Designing a minibinder for the flagellar chaperone FliS

The target is FliS from Bacillales, a secretion chaperone that holds flagellin before its export.

Target sequence: MPANAYQTYQRNSILTASQGELILALYNGCLKFIRLARVAMNNKDMSSKNTYLQKAQSIILELTVTLDEKQPISEDIARIYNYIRQRLIQANLKNDPDMLDEAEKLVADFRDTWKQVVEKVQKNKPRQDRI

Starting binder, 89 residues: PTLEERQAEALTEAIEEELEASGDGEVDEELEAMFPVGRKLIIAYAITVVGYALSDGVELSPEQIREFAELLAEFVRKFRRFFRRLLAR

Predicted structure:
């Protein structure tokens, strides 16, 4: 039984995802790893906590690169992302759940705002007309 | 000026109008020097939003610019409040 058509469909869907959807997925992934790190911290699993927070930090770096590919992003936005990354580093070093919650709130505020931007843009996207 | 530049400028002005109307128009110079919480942040985000919309084939109407300005002004207010608390410590 050929499975190649299904795999081809998956690849094509990934290749056509808009920049807005990609950025939103990065925010959601970052939040996922922050939440997993909190569970690991609560369970005294410092190895998993460190792994998840490193993954969250890597997603913040990828956000910077992804935005630069489509638009010249100002260094001001990159400075904001660097601040979030430093908060995650400090939360990890100090093993501090309150600092982790603060970092999560900042990322969530960015995600919630961007989600609404994507939704409003998609709602107003021109329909394809047939001539 | 390009369509992108015109729409980003209009969105920037609309965000600033929202912030002025709520009494959140001023930012501490020391805070702005440390973090991008001033007008540069507003411009950067306005360019990002307009650039994304145009790349998806969406030209923002004046009504949509006002809707985005309300959204982005609320974000800017939250962001400034967070950093002001840090500076006050």
């Amino acid at each position: 039984m050929p499975a190649n058509a299904y795999q081809t469909y998956q690849r094509n869907s990934i290749l056509t995802a808009s920049q807005g959807e990609l950025i939103l997925a990065l925010y959601n992934g970052c939040l996922k790893f922050i939440r997993l790190a909190r569970v690991a911290m609560n369970n005294k699993d410092m190895s998993s906590k460190n792994t998840y927070l490193q993954k969250a930090q890597s997603i913040i770096l990828e956000l910077t690169v992804t935005l630069d590919e489509k638009q010249p992003i100002s260094e001001d936005i990159a400075r904001i992302y660097n601040y979030i990354r430093q908060r995650l580093i400090q939360a990890n070093l100090k093993n501090d759940p309150d600092m982790l919650d603060e970092a999560e709130k900042l990322v969530a505020d960015f995600r919630d705002t961007w989600k609404q931007v994507v939704e409003k843009v998609q709602k107003n996207k021109p329909r394809q007309d047939r001539i | 000026p390009t369509l992108e530049e015109r729409q980003a400028e209009a969105l920037t002005e609309a965000i600033e109008e929202e912030l002025e109307a709520s009494g959140d128009g001023e930012v501490d110079e020391e805070l702005e020097a440390m973090f991008p919480v001033g007008r540069k942040l507003i411009i950067a985000y306005a360019i990002t939003v307009v650039g994304y919309a145009l790349s998806d084939g969406v030209e923002l109407s004046p009504e949509q610019i006002r809707e985005f300005a309300e959204l982005l002004a609320e974000f800017v207010r939250k962001f400034r409040r967070f950093f002001r608390r840090l500076l006050a410590r």

The site on FliS is mostly helical. One target stretch runs from K70 to Y83 and includes I73, D76, I77 and I80. Another runs from E102 to P126, with hydrophobic L106, F110, W114, V117 and V121 among charged neighbors such as D109, K120 and K125. Target residues S18 to G20 complete the site, which the binder meets mainly through its third and fourth helices.

All structures and binding outcomes here are computed predictions, and none comes from an experiment. Each design is made from, and compared with, the best one so far, called the template.

1. Is the F75R variant predicted to bind more strongly than the starting design? Result: No, far more weakly. In the binder's fourth helix, F75 lies against target D109, F110 and T113. Arginine keeps only T113, to which it forms a hydrogen bond, and farther away binder V58 and Q64 lose touch with target N124. A flexible, charged chain seems a poor substitute for a ring beside F110, even with an acidic residue nearby.

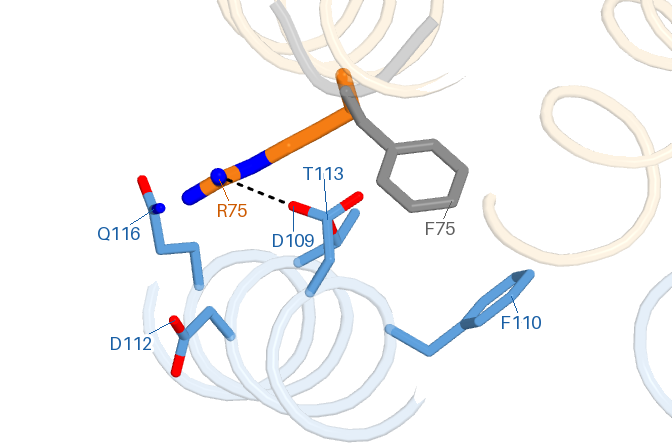
F75R near target D109, F110 and T113, with the old side chain in gray, the new one in orange and target residues in blue. The close-ups each come from a single predicted structure, whose polar contacts are dashed; a bond that most other predictions lack is treated as absent in the text.

2. Does I47Y improve the modelled fit to the target? Result: Yes, predicted binding improves. I47, in the binder's third helix, only grazes target Q71, whereas tyrosine rests against target I73. A backbone hydrogen bond also appears between binder L41 and target D76. The larger side chain probably reaches hydrophobic surface that isoleucine leaves uncovered. I47Y joins the template.

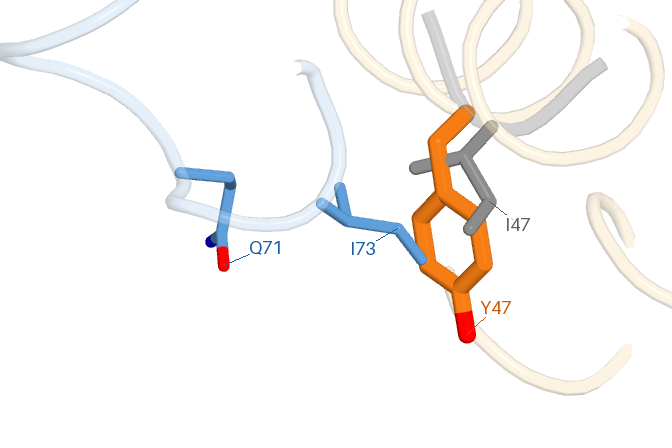
I47Y with target Q71 and I73.

3. True or false: compared with the template, P36A changes predicted binding very little. Result: False; binding is expected to deteriorate. From a binder loop, P36 touches target D76, R79 and I80. Alanine no longer reaches I80, and the hydrogen bond between binder L41 and target D76 disappears. Proline's ring may both supply nonpolar surface and hold the loop in shape, and the template keeps it.

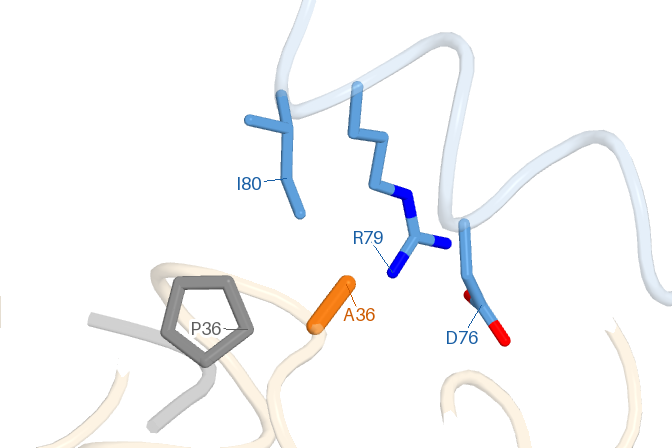
P36A with target D76, R79 and I80.

4. Would one anticipate the L72Y variant to bind less well than the template? Result: Yes, much weaker binding is predicted. L72, in the binder's fourth helix, makes only glancing contact with target T113. With tyrosine there, the binder cannot be placed reliably on the target, so there are no new contacts to interpret. One possibility is that the bulky ring disturbs the binder's own packing.

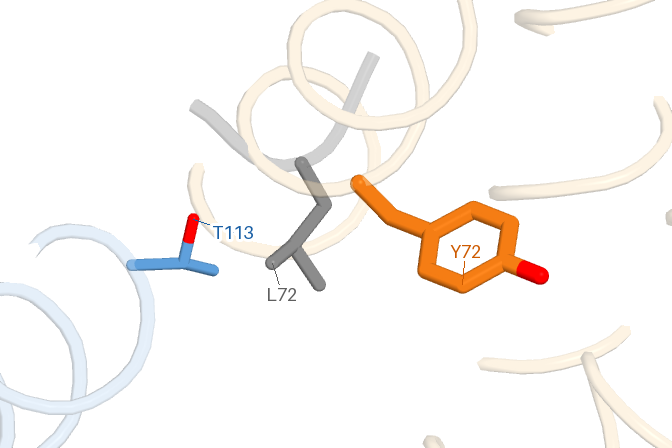
L72Y with target T113.

5. What does F83I do to binding? Result: It greatly weakens predicted binding. Late in the binder's fourth helix, F83 sits against target Y83 and L106, while isoleucine finds no lasting partner. Binder P36 also loses target R79, and binder L41 loses its contact with target I80 and its hydrogen bond to D76. The shorter, branched side chain apparently cannot span the gap that the ring fills.

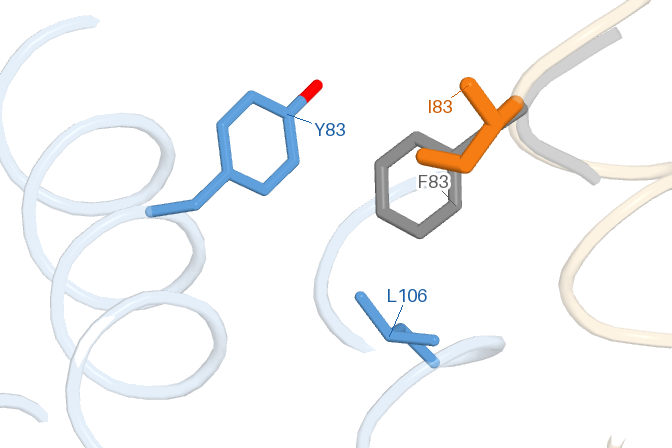
Binder change F83I with target Y83 and L106.

6. Is the L71I variant a stronger binder than the template? Result: Yes, it is predicted to be stronger. L71, in the binder's fourth helix, touches target T113, Q116, V117 and K120. Isoleucine keeps only Q116 and K120, but binder E67 gains a salt bridge with K120. The altered shape may help that charge pair form, and evidently a side chain can touch less of the target yet serve better. L71I is carried forward.

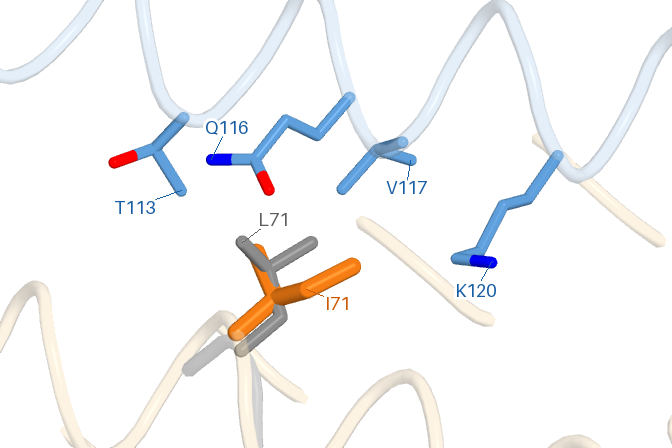
L71I with target T113, Q116, V117 and K120.

7. Does F35V improve complementarity at the interface? Result: No, computed binding worsens. F35, in a binder loop, only brushes target Y83, and valine is just as marginal against target I80. Elsewhere, binder K40 loses a salt bridge with target E75, and binder Y45 parts from target F110. The direct contacts explain little, though the ring may help position neighboring parts of the binder.

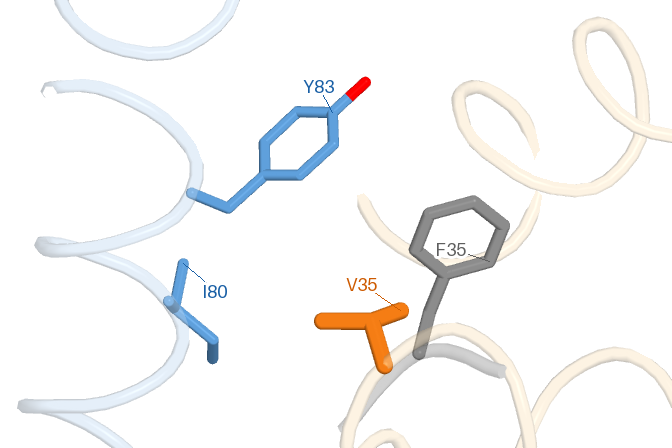
F35V with target I80 and Y83.

8. True or false: F83L leaves binding close to that of the template. Result: False; predicted binding deteriorates sharply. Like isoleucine, leucine fails to hold the ring's contacts with target Y83 and L106. New hydrogen bonds from binder Y52 and D56 to target Q122 do not compensate, and other contacts go, including that of binder P36 with target I80. Together, the two replacements suggest that this position needs aromatic reach as well as hydrophobicity.

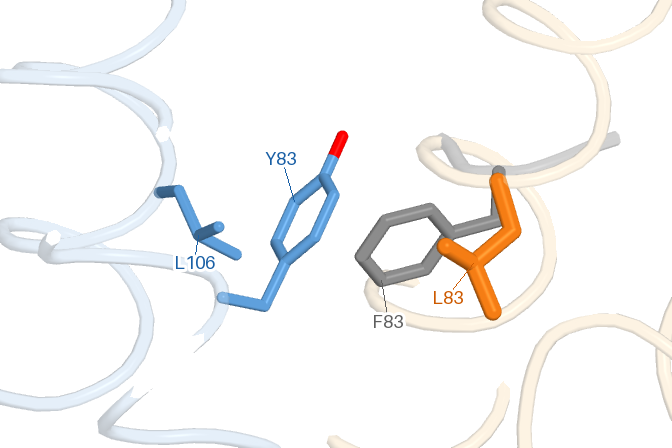
Binder change F83L with target Y83 and L106.

9. Would one expect the K40I/I71A variant to bind less well than the template? Result: Yes, far weaker binding is expected. In the binder's third helix, I40 touches target I73 and D76 but cannot make lysine's salt bridge with E75. In the fourth, A71 scarcely reaches target Q116 and K120, where isoleucine rests, and the bridge from binder E67 to K120 is lost. Lost charge pairing and thinner packing are both plausible causes, but the two changes cannot be judged separately.

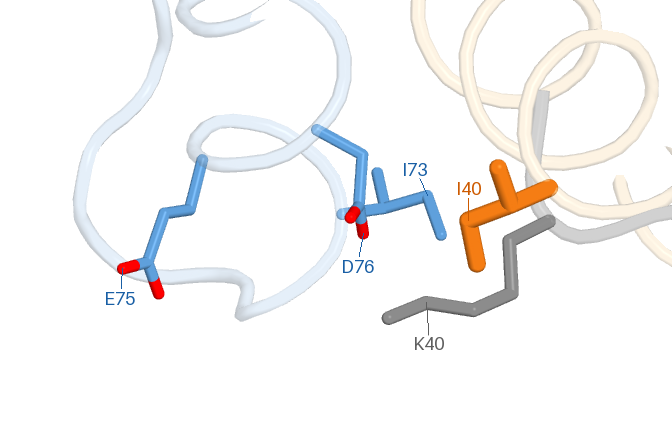
K40I with target I73, E75 and D76.

10. What does L41Y do to binding? Result: It weakens modelled binding. L41, in the binder's third helix, leans on target I80. Tyrosine instead meets target D76 and I77, with a backbone hydrogen bond to D76, while neighboring binder K40 loses both target E75 and D76. Binder Y45 also loses target F110. The ring seems to gain its contacts at the expense of others, and leucine stays.

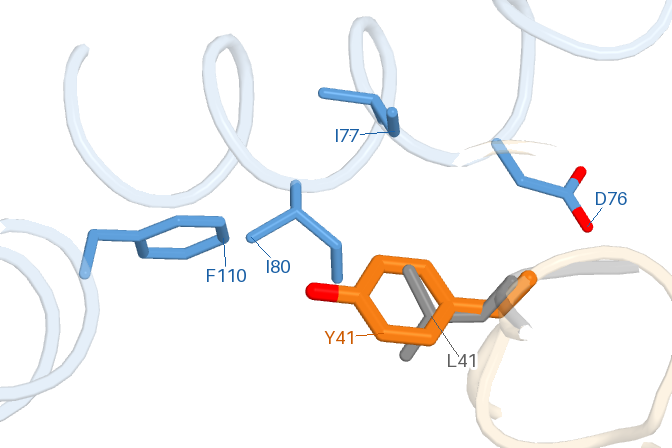
L41Y with target D76, I77, I80 and F110.

11. Is the Y52H/F82R variant a stronger binder than the template? Result: No, it is predicted to be far weaker. Y52, in the binder's third helix, spreads across target G20, W114, V117, V118 and V121, of which histidine retains W114 and V121. F82, in the fourth helix, lies along target E102, K105 and L106. Arginine there gives up E102 and pairs with target D109, but brings its positive charge close to K105. Reduced hydrophobic coverage, repulsion or both could be responsible.

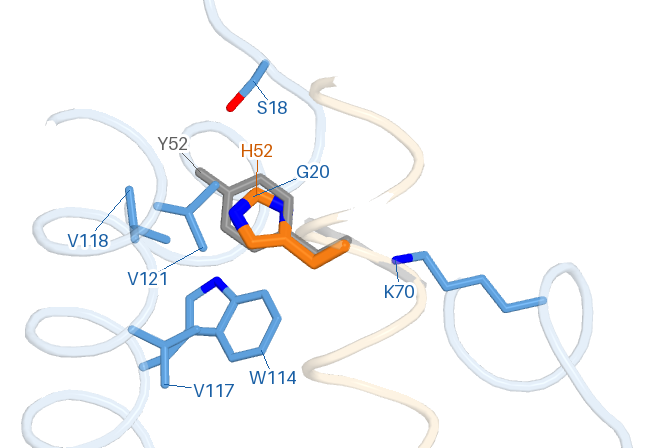
Y52H with target G20, W114, V117, V118 and V121.

12. Does L41H give a better match to the target surface? Result: No, predicted binding becomes much worse. Histidine gives up leucine's contact with target I80 and hardly meets D76. Binder P36 also separates from target D76 and R79, and binder K40 loses its bridge to target E75. As with tyrosine, a rigid ring bearing polar atoms appears ill suited to the space beside I80.

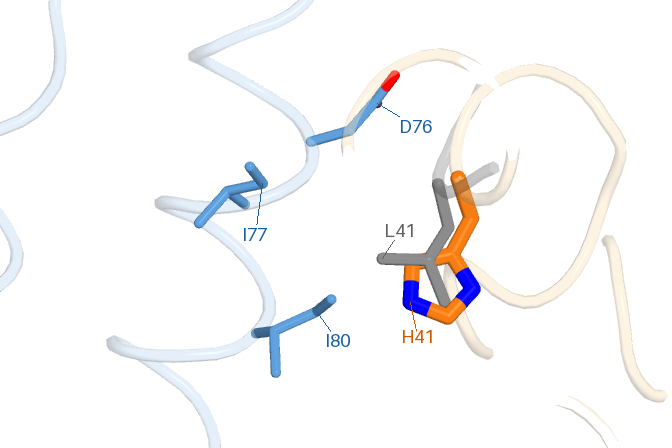
L41H with target D76, I77 and I80.

13. True or false: D56N makes little difference to the template's binding. Result: False; computed binding declines. At the end of the binder's third helix, D56 forms a salt bridge with target K125. Neutral asparagine still touches K125 and adds target V121, but the bridge is gone, and binder V58 loses V121. Because the two side chains are so alike in size, the missing charge is the likely cause.

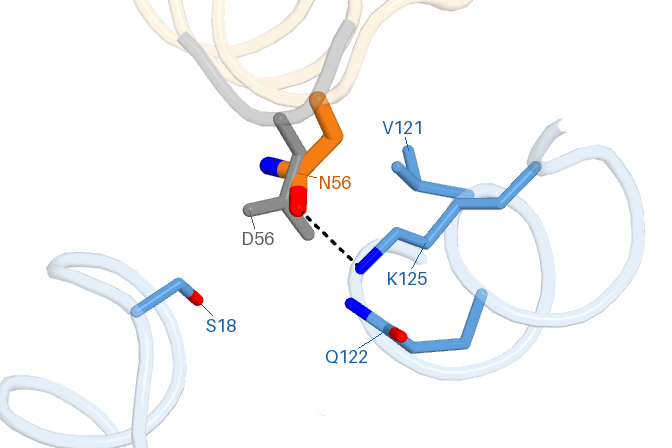
D56N with target V121, Q122 and K125.

14. Would one anticipate the Y45L/F79L variant to bind less well than the template? Result: No, better binding is predicted. In the binder's third helix, Y45 contacts target F110, T113 and W114, whereas leucine settles against target I77. In the fourth, F79 contacts target I80, L106 and F110, whereas leucine only skims I80 and L106. The bridge from binder E67 to target K120 also disappears, so the contacts do not explain the gain. Smaller side chains might let the helices seat more comfortably, but neither change can be credited alone. Both enter the template.

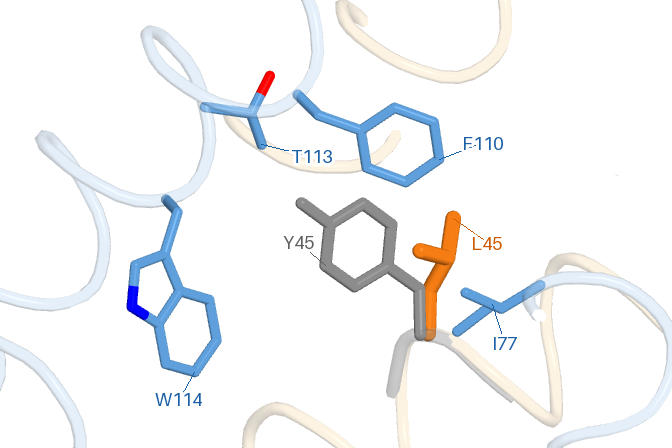
Y45L with target I77, F110, T113 and W114.

15. What does L41K/I71R do to binding? Result: It severely weakens predicted binding. In the template, L41 lies against target D76 and I80, and I71 against target Q116 and K120. With both changes, no dependable arrangement of the complex emerges. Lysine may be costly to bury beside target I80, and arginine may repel target K120, but both explanations remain conjecture.

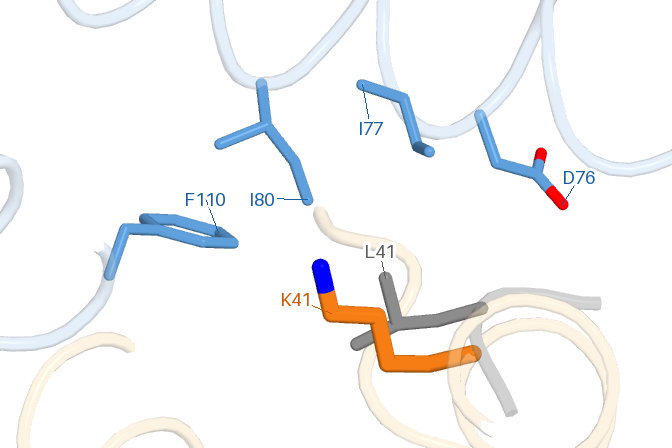
L41K with target D76, I77, I80 and F110.

16. Is the Y52F variant a stronger binder than the template? Result: No, the two are predicted to be about equivalent. Phenylalanine covers the same target residues as tyrosine: G20, W114, V117, V118 and V121. This suggests that the six-membered ring does the work and the hydroxyl adds little. The template keeps Y52.

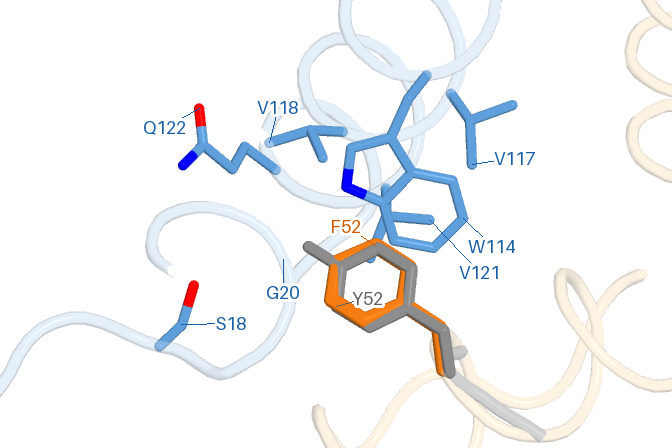
Y52F with target G20, W114, V117, V118 and V121.

The best design overall carries Y45L/I47Y/L71I/F79L. It is predicted to bind far better than the starting design, and its interface is modelled with confidence.

Final sequence: PTLEERQAEALTEAIEEELEASGDGEVDEELEAMFPVGRKLIIALAYTVVGYALSDGVELSPEQIREFAEILAEFVRKLRRFFRRLLAR

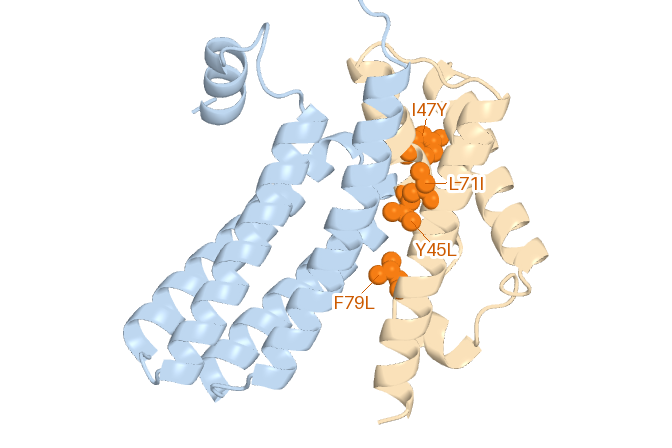
The whole final complex, with the target in pale blue, the binder in pale orange and the side chains of Y45L/I47Y/L71I/F79L as orange spheres.

What, then, does FliS want from a binder? The predictions favor aromatic rings along its hydrophobic surface: binder F75 against target F110, binder F83 against target Y83, binder Y47 against target I73, and tyrosine or phenylalanine at binder position 52 over target W114 and the nearby valines. Elsewhere in the binder they favor aliphatic side chains, with leucine at 41 beside target I80, isoleucine at 71, and leucines at 45 and 79, tested only as a pair. They also favor keeping binder F35, P36 and L72, perhaps partly for structural support.

At the edges, the predictions favor complementary charge, most clearly binder D56 with target K125 and more tentatively binder K40 with target E75. They argue against putting charged or polar side chains at the hydrophobic contacts, trading the ring at binder position 83 for an aliphatic chain, or placing bulky rings at binder positions 41 and 72.